# Shaping a minibinder against a Streptomyces DUF7574 protein

The surface we want to cover is mostly loops, with a little strand. It offers exposed tyrosines, a cluster of acidic side chains, and a stretch rich in cysteine, serine and proline. It belongs to a DUF7574 domain-containing protein from Streptomyces, and our 93-residue minibinder meets it with its first and third helices.

Here is the target: MSYDTNVYYNPGATGLTTVGEVDTDGGYGFDMLVVWQRDEDGALFWATDSGCSCPSPFDACNSPDDLTAITNVREFSSAARGWFREQYSPSMDNRDALERLIRKVQRLAKKLEAAA

And here is the starting binder: DYEEEKKYIVEHLERQYERLKEEVEFLKKIGASKEIIKIFEEAAKIALKYIEKYEKGEFTKEDLEKVKELMKELKGFRKLLPYVFQIINKKNQ

Modelled complex:
Amino acid sequence: MSYDTNVYYNPGATGLTTVGEVDTDGGYGFDMLVVWQRDEDGALFWATDSGCSCPSPFDACNSPDDLTAITNVREFSSAARGWFREQYSPSMDNRDALERLIRKVQRLAKKLEAAA
Amino acid sequence: DYEEEKKYIVEHLERQYERLKEEVEFLKKIGASKEIIKIFEEAAKIALKYIEKYEKGEFTKEDLEKVKELMKELKGFRKLLPYVFQIINKKNQ
């Protein structure tokens, strides 16, 4: 495993900054949705991953090319909520965290559009 | 059953021990604080103690629950790592 290029643990090495995350797993595994922003141009990316605690989250993700670009915020919001509906027994805190993250992405996307 | 869960958790703990050693070396390499490094070093020491207890045939049902708690606490500390790395990267700029 390489910490040097893992987007989750060392996003700066891949030109990314973590915007936020939601992890609905209540134990020692993970079931997450994460959003990043690219440092150079402000572009937004997201991905989901799940597993036990053995593999690191997002082990296969070492650059923005391994993530999903957010090119339409409404499509992202719908997909994120769809992912959440598939979660087994998420907490109320998980739902609140997801909605806060969606709102943050909406604000960042507006800011990016205004700058273009 | 309990014997299968025990085997699974100890095998997992062995992999976590190796991961913790790698994490400690990486945190040192990037200049993380001694306090952060110590958290991961202590987790590695605790993991090793339980692995050795298993190897001696002394691993108990209570130990299984303690190992699960260790893994949950470690998950929480690991969620801080992206932010630790961002802070360190800013100071180096």

Every structure and every verdict on binding here comes from computation, not experiment. Each round makes swaps in the best binder so far, which we call the parent sequence.

## Helix 3 and its neighbours

Round 1 is K72Q+R78L+L81F. In the binder, Lys72 rests on target Gly27 and Tyr28, Arg78 grazes target Tyr9, and Leu81 packs against that same ring. At a glance, the prediction is that this hurts binding. No reliable pose emerges, so we cannot tell which swap is responsible.

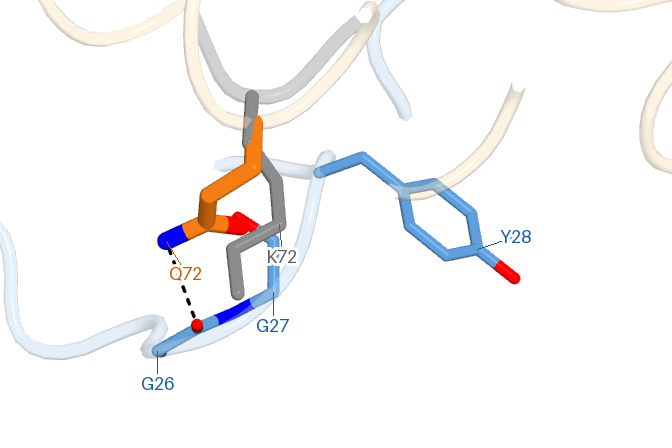
K72Q beside target Gly26, Gly27 and Tyr28, with the old side chain gray, the new one orange and target residues blue. Dashes in these pictures mark polar contacts in a single prediction; a bond that most other predictions lack is treated as absent in the text.

Round 2 is H12M+E23Q+P82R. His12 hydrogen-bonds to target Ser53 and touches Cys54, Glu23 hydrogen-bonds to target Tyr3, and Pro82 lies on target Tyr8 and Tyr9. The computed call is improved binding, and all three swaps carry forward.

Met12 packs on Ser53, and Gln23 keeps the bond to Tyr3. Arg82 retains the tyrosine packing while adding hydrogen bonds to Tyr8 and a salt bridge to target Glu21. Binder Arg78 also gains a bridge, to target Asp23. Better charge matching may help, though no swap is isolated.

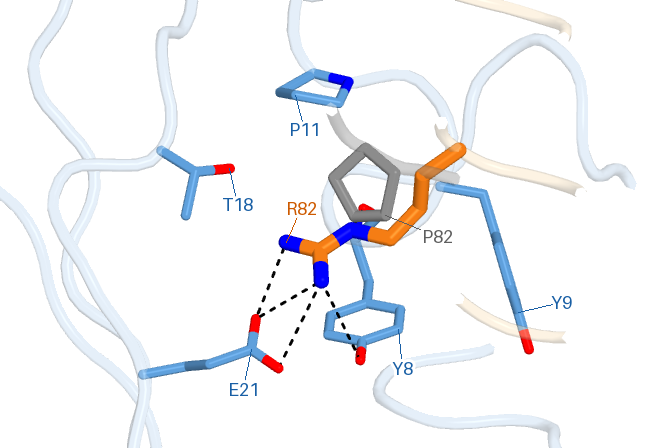
P82R with target Tyr8, Tyr9 and Glu21.

Round 3 is E22W+K75E+R78L. Glu22 touches target Tyr3, Lys75 pairs with target Asp25, and Arg78 bridges to target Asp23 while lying against Tyr8, Tyr9, Phe30 and Pro57. This binder is predicted to underperform the parent sequence badly, and it finds no dependable pose. Removing two positive charges and putting a negative one beside the aspartates is a plausible cause.

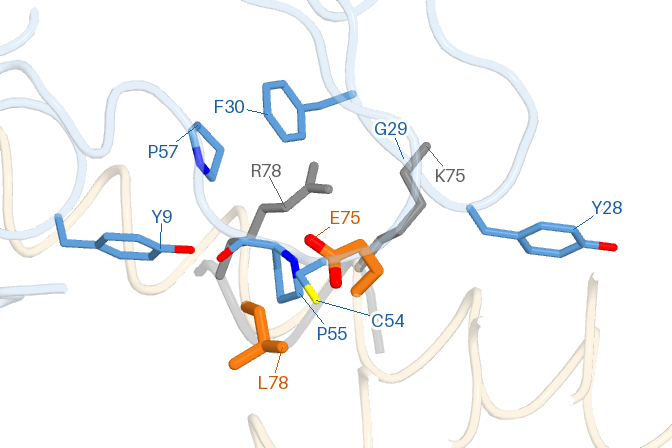
R78L and K75E, laid onto the earlier design's pose, near target Tyr9, Tyr28 and Phe30.

Round 4 is K72H+R78L+R82F. Lys72 sits on target Tyr28, and the two arginines bridge to target Asp23 and Glu21. With these swaps, binding is expected to be much poorer. The placement is too uncertain to read contacts from. Losing both bridges together may matter, but so may the shapes of the replacements.

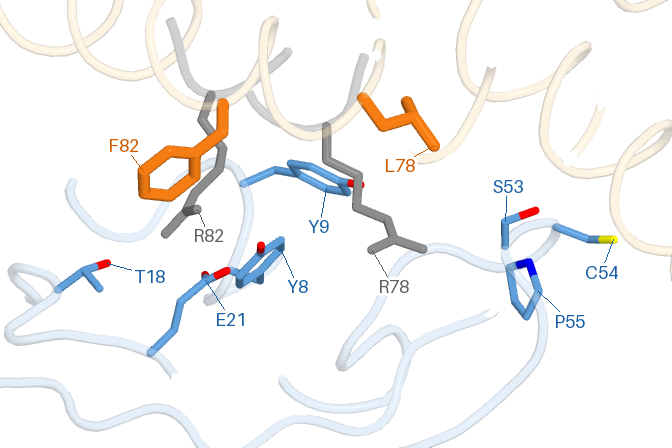
R78L and R82F near target Tyr8, Tyr9 and Glu21.

Round 5 is K72W+R82F+F85N. Again we change the residues on target Tyr28 and Glu21, now along with Phe85, which spans target Tyr3, Asp4, Tyr9 and Asn10. The variant is modelled to engage far less strongly than the parent sequence, with no settled pose. A small, polar asparagine probably cannot cover what the phenyl ring does, though the other swaps could contribute.

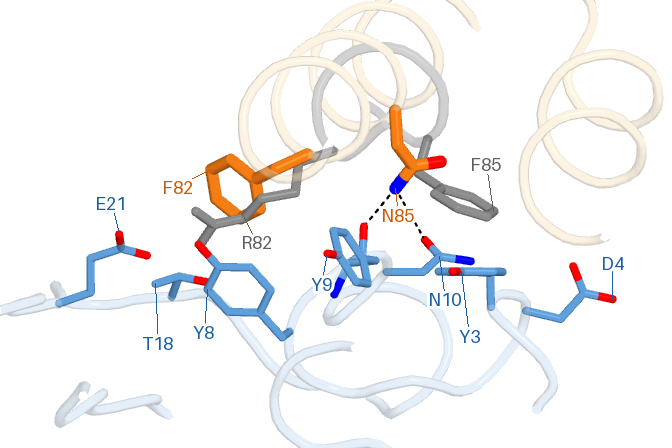
R82F and F85N among target Tyr3, Tyr9, Asn10 and Glu21.

Round 6 is R78I alone. Besides its packing and its bridge to target Asp23, Arg78 hydrogen-bonds to the backbone of target Gly29. The predicted verdict is that the swap helps, so it joins the parent sequence.

Ile78 nestles against target Tyr8, Tyr9, Pro55 and Pro57, while binder Lys75 takes over the links to Asp23 and Gly29. A compact hydrophobic side chain seems to suit these rings, with the lysine handling the charge. Leucine here has only come with other swaps, so we cannot judge it separately.

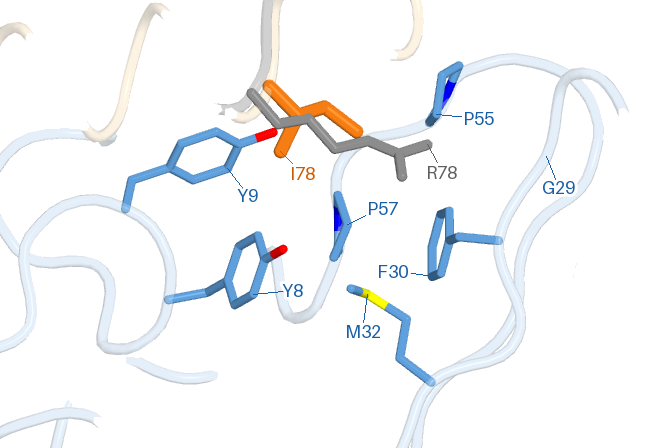
R78I with target Tyr8, Tyr9, Pro55 and Pro57.

## Around the target's Tyr3 and Tyr9

Round 7 is Q16A+F26V, both on helix 1. Gln16 packs on target Pro55, and Phe26 on target Tyr3 and Asp4. Computed binding improves, and we keep both. Ala16 makes no lasting contact, Val26 touches only Tyr3, and binder Met12 and Arg15 let go of target Ser53. The contacts do not explain this gain.

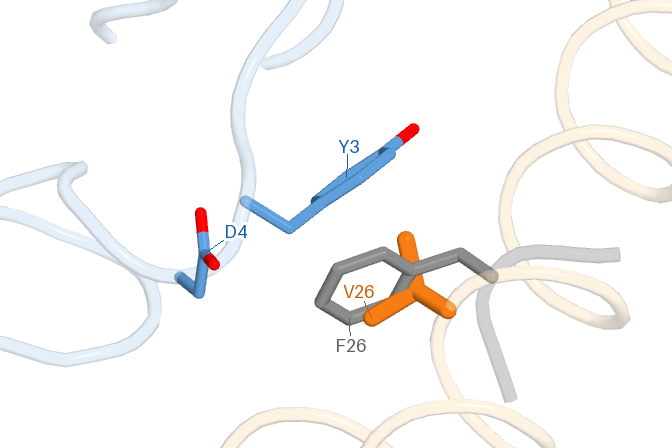
F26V beside target Tyr3 and Asp4.

Round 8 is E22K+V26S+F85L. All three original residues meet target Tyr3: Glu22 faintly, Val26 by packing, and Phe85 as part of its broad footprint. This binder falls far short of the parent sequence in the prediction and lacks a trustworthy pose. Thinning the hydrophobic cover on Tyr3 from both helices could be the reason.

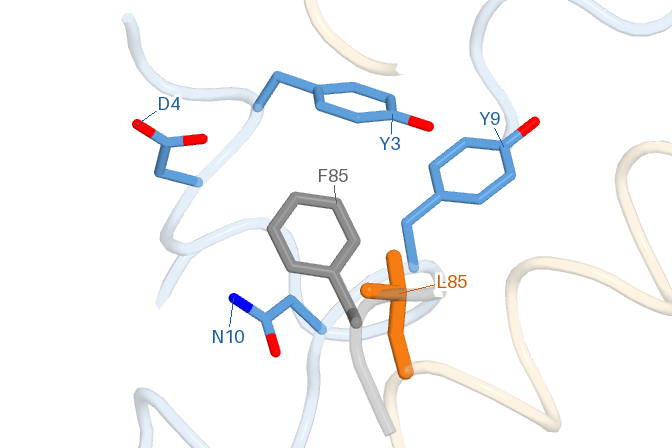
F85L with target Tyr3, Asp4, Tyr9 and Asn10.

Round 9 is I78Q+L81F. Ile78 lies on target Tyr8, Tyr9 and Pro57, and Leu81 on target Tyr3 and Tyr9. Make these changes, and the expected binding is much poorer.

Phe81 keeps both tyrosine contacts, but Gln78 only brushes Tyr9. Binder Gln86 gains backbone hydrogen bonds to the target, while Asn89 loses its bond to target Asn10. The lost packing at 78 is the natural suspect, although the larger ring at 81 may share the blame.

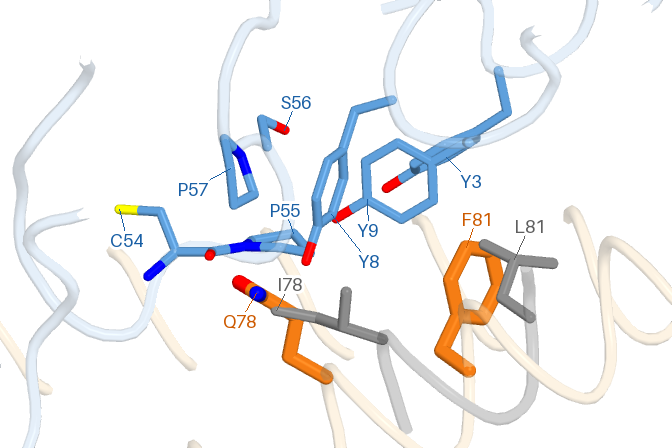
I78Q and L81F with target Tyr3, Tyr8, Tyr9 and Pro57.

Round 10 is R19H+L81Y+F85N. Arg19 skims target Tyr3 and the Cys54 to Ser56 stretch, while Leu81 and Phe85 share target Tyr3 and Tyr9. The variant is predicted to engage far more weakly, and its position on the target is unresolved. Adding polar groups at both 81 and 85 may spoil a largely hydrophobic contact.

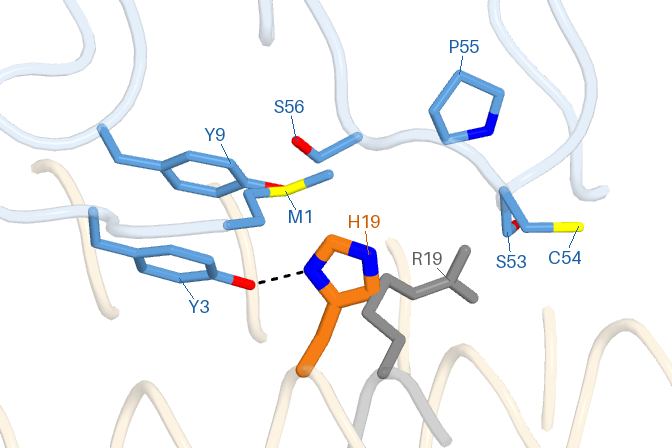
R19H near target Tyr3, Cys54, Pro55 and Ser56.

## The acidic patch and the tyrosines beside it

Round 11 is K75H alone. Lys75 bridges to target Asp23, hydrogen-bonds to the backbone of Asp25 and Gly29, and packs on Tyr28. In the model, this swap appears to hurt binding.

His75 hydrogen-bonds to Asp23 and Gly29 and touches target Phe30, but the salt bridge and the Asp25 bond are gone. Histidine is shorter and mostly neutral, which suggests this site prefers reach and a full positive charge.

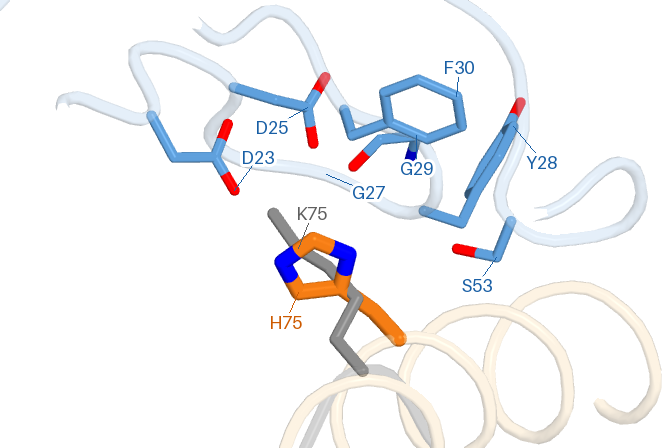
K75H with target Asp23, Asp25, Gly29 and Phe30.

Round 12 is K75E+R82K+F85I. Lys75 holds target Asp23, Arg82 holds target Glu21 and Tyr8, and Phe85 covers target Tyr3 and Tyr9. Computed binding is sharply weakened, with no credible pose. Repulsion between Glu75 and the target's aspartates would fit the previous round, but three things change at once.

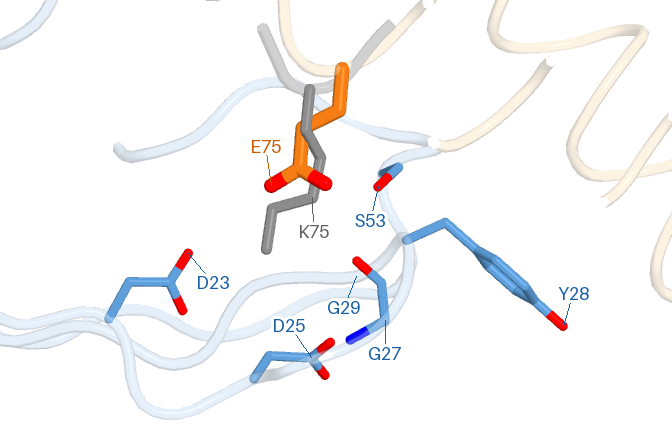
K75E, laid onto the earlier design's pose, near target Asp23 and Asp25.

## The cysteine loop and the tyrosine face

Round 13 is M12S+V84I+F85L. Met12 packs on target Tyr28, Cys52 and Cys54, Val84 has no regular partner, and Phe85 reaches from target Tyr3 to Asn10. This binder is predicted to underperform the parent sequence. Ser12 hardly meets the cysteines, Ile84 still has no partner, and Leu85 keeps only Tyr9. Reduced coverage at 12, 85 or both probably accounts for it.

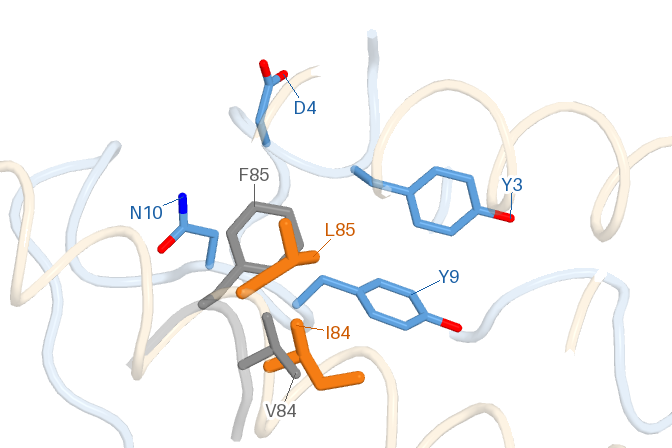
F85L and V84I near target Tyr3, Asp4, Tyr9 and Asn10.

Round 14 is M12N alone, again replacing the methionine on target Tyr28 and the cysteines. Binding is expected to be comparable, and the parent sequence stays. Asn12 touches only Cys52, so methionine's extra contacts seem to count for little. That tilts suspicion for round 13 toward F85L, although serine itself is untested alone.

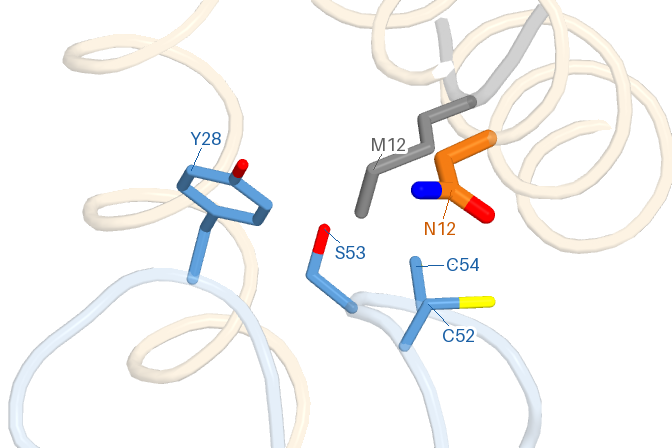
M12N with target Tyr28, Cys52 and Cys54.

Round 15 is M12H+L81M+R82P. Met12 lies on the target's cysteines, Leu81 on target Tyr3 and Tyr9, and Arg82 on target Tyr8, Tyr9 and Glu21. The modelled variant engages much less strongly than the parent sequence.

His12 keeps only Cys52 and Met81 only Tyr9, while Pro82 just skims the tyrosines and makes no salt bridge. Binder Phe85 also loses Tyr3. Looser packing across the tyrosines is a likely cause, and proline may strain the helix.

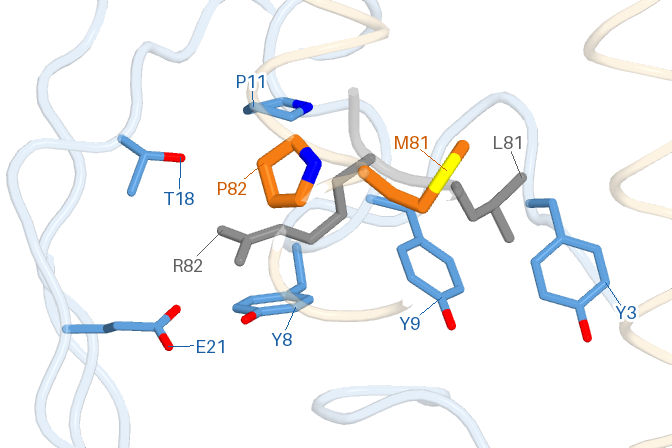
R82P and L81M with target Tyr3, Tyr8, Tyr9 and Glu21.

Round 16 is Y8F+I9F+R82I. The binder's own Tyr8 lightly touches target Tyr28 and Cys52, Ile9 packs on Tyr28, and Arg82 has its bonds to target Tyr8 and Glu21. The prediction is that this set helps, and all three are kept.

Phe8 packs on Cys52, Phe9 on Tyr28, and Ile82 on target Tyr8 and Tyr9. Binder Lys79 picks up the Glu21 bridge. This echoes round 6, with isoleucine covering the rings and a lysine taking the acid, but the two phenylalanines may equally deserve credit.

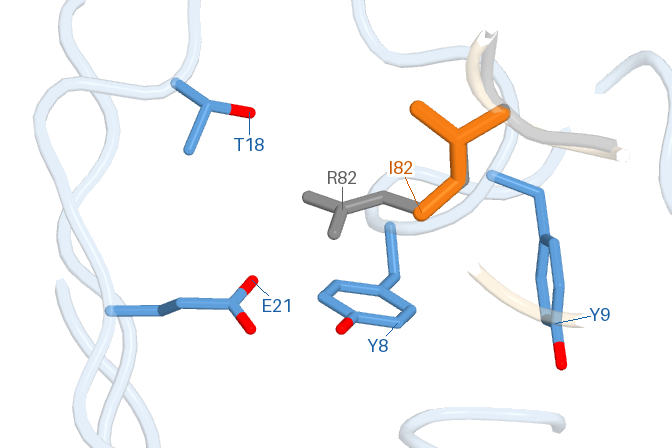
R82I with target Tyr8, Tyr9 and Glu21.

## What this surface asks of a binder

The best design carries Y8F+I9F+H12M+Q16A+E23Q+F26V+R78I+P82I relative to the start. Its predicted binding is far better, and its interface is modelled with confidence.

Its sequence is: DYEEEKKFFVEMLERAYERLKEQVEVLKKIGASKEIIKIFEEAAKIALKYIEKYEKGEFTKEDLEKVKELMKELKGFIKLLIYVFQIINKKNQ

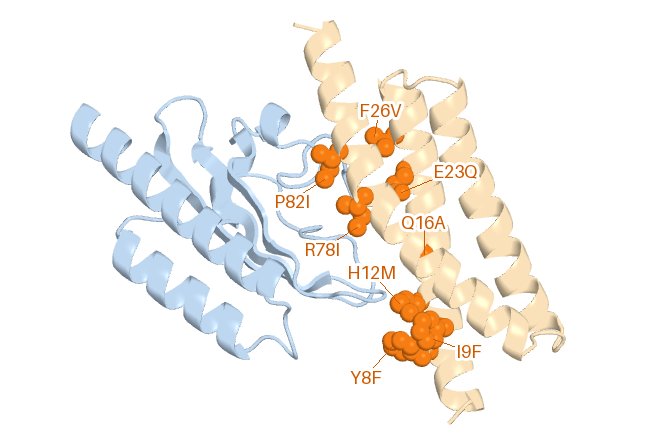
The final complex, with the target pale blue, the binder pale orange and side chains that differ from the start as orange spheres.

The predictions favor hydrophobic cover for the target's Tyr3, Tyr8 and Tyr9, supplied by binder Ile78, Leu81, Ile82 and Phe85. They favor lysines beside that cover, with Lys75 reaching target Asp23 and Asp25, and Lys79 reaching Glu21. The single swaps give the firmest evidence: isoleucine over arginine at 78, and lysine over histidine at 75.

On helix 1, the favored design puts phenylalanines against target Cys52 and Tyr28, and Gln23 and Val26 against target Tyr3. Position 12 accepts methionine or asparagine about equally.

The predictions argue against removing or reversing the charge at 75. With less certainty, because these swaps come in groups, they also disfavor glutamine at 78, aromatic rings at 81 or 82, a return to proline at 82, and anything smaller or more polar than phenylalanine at 85.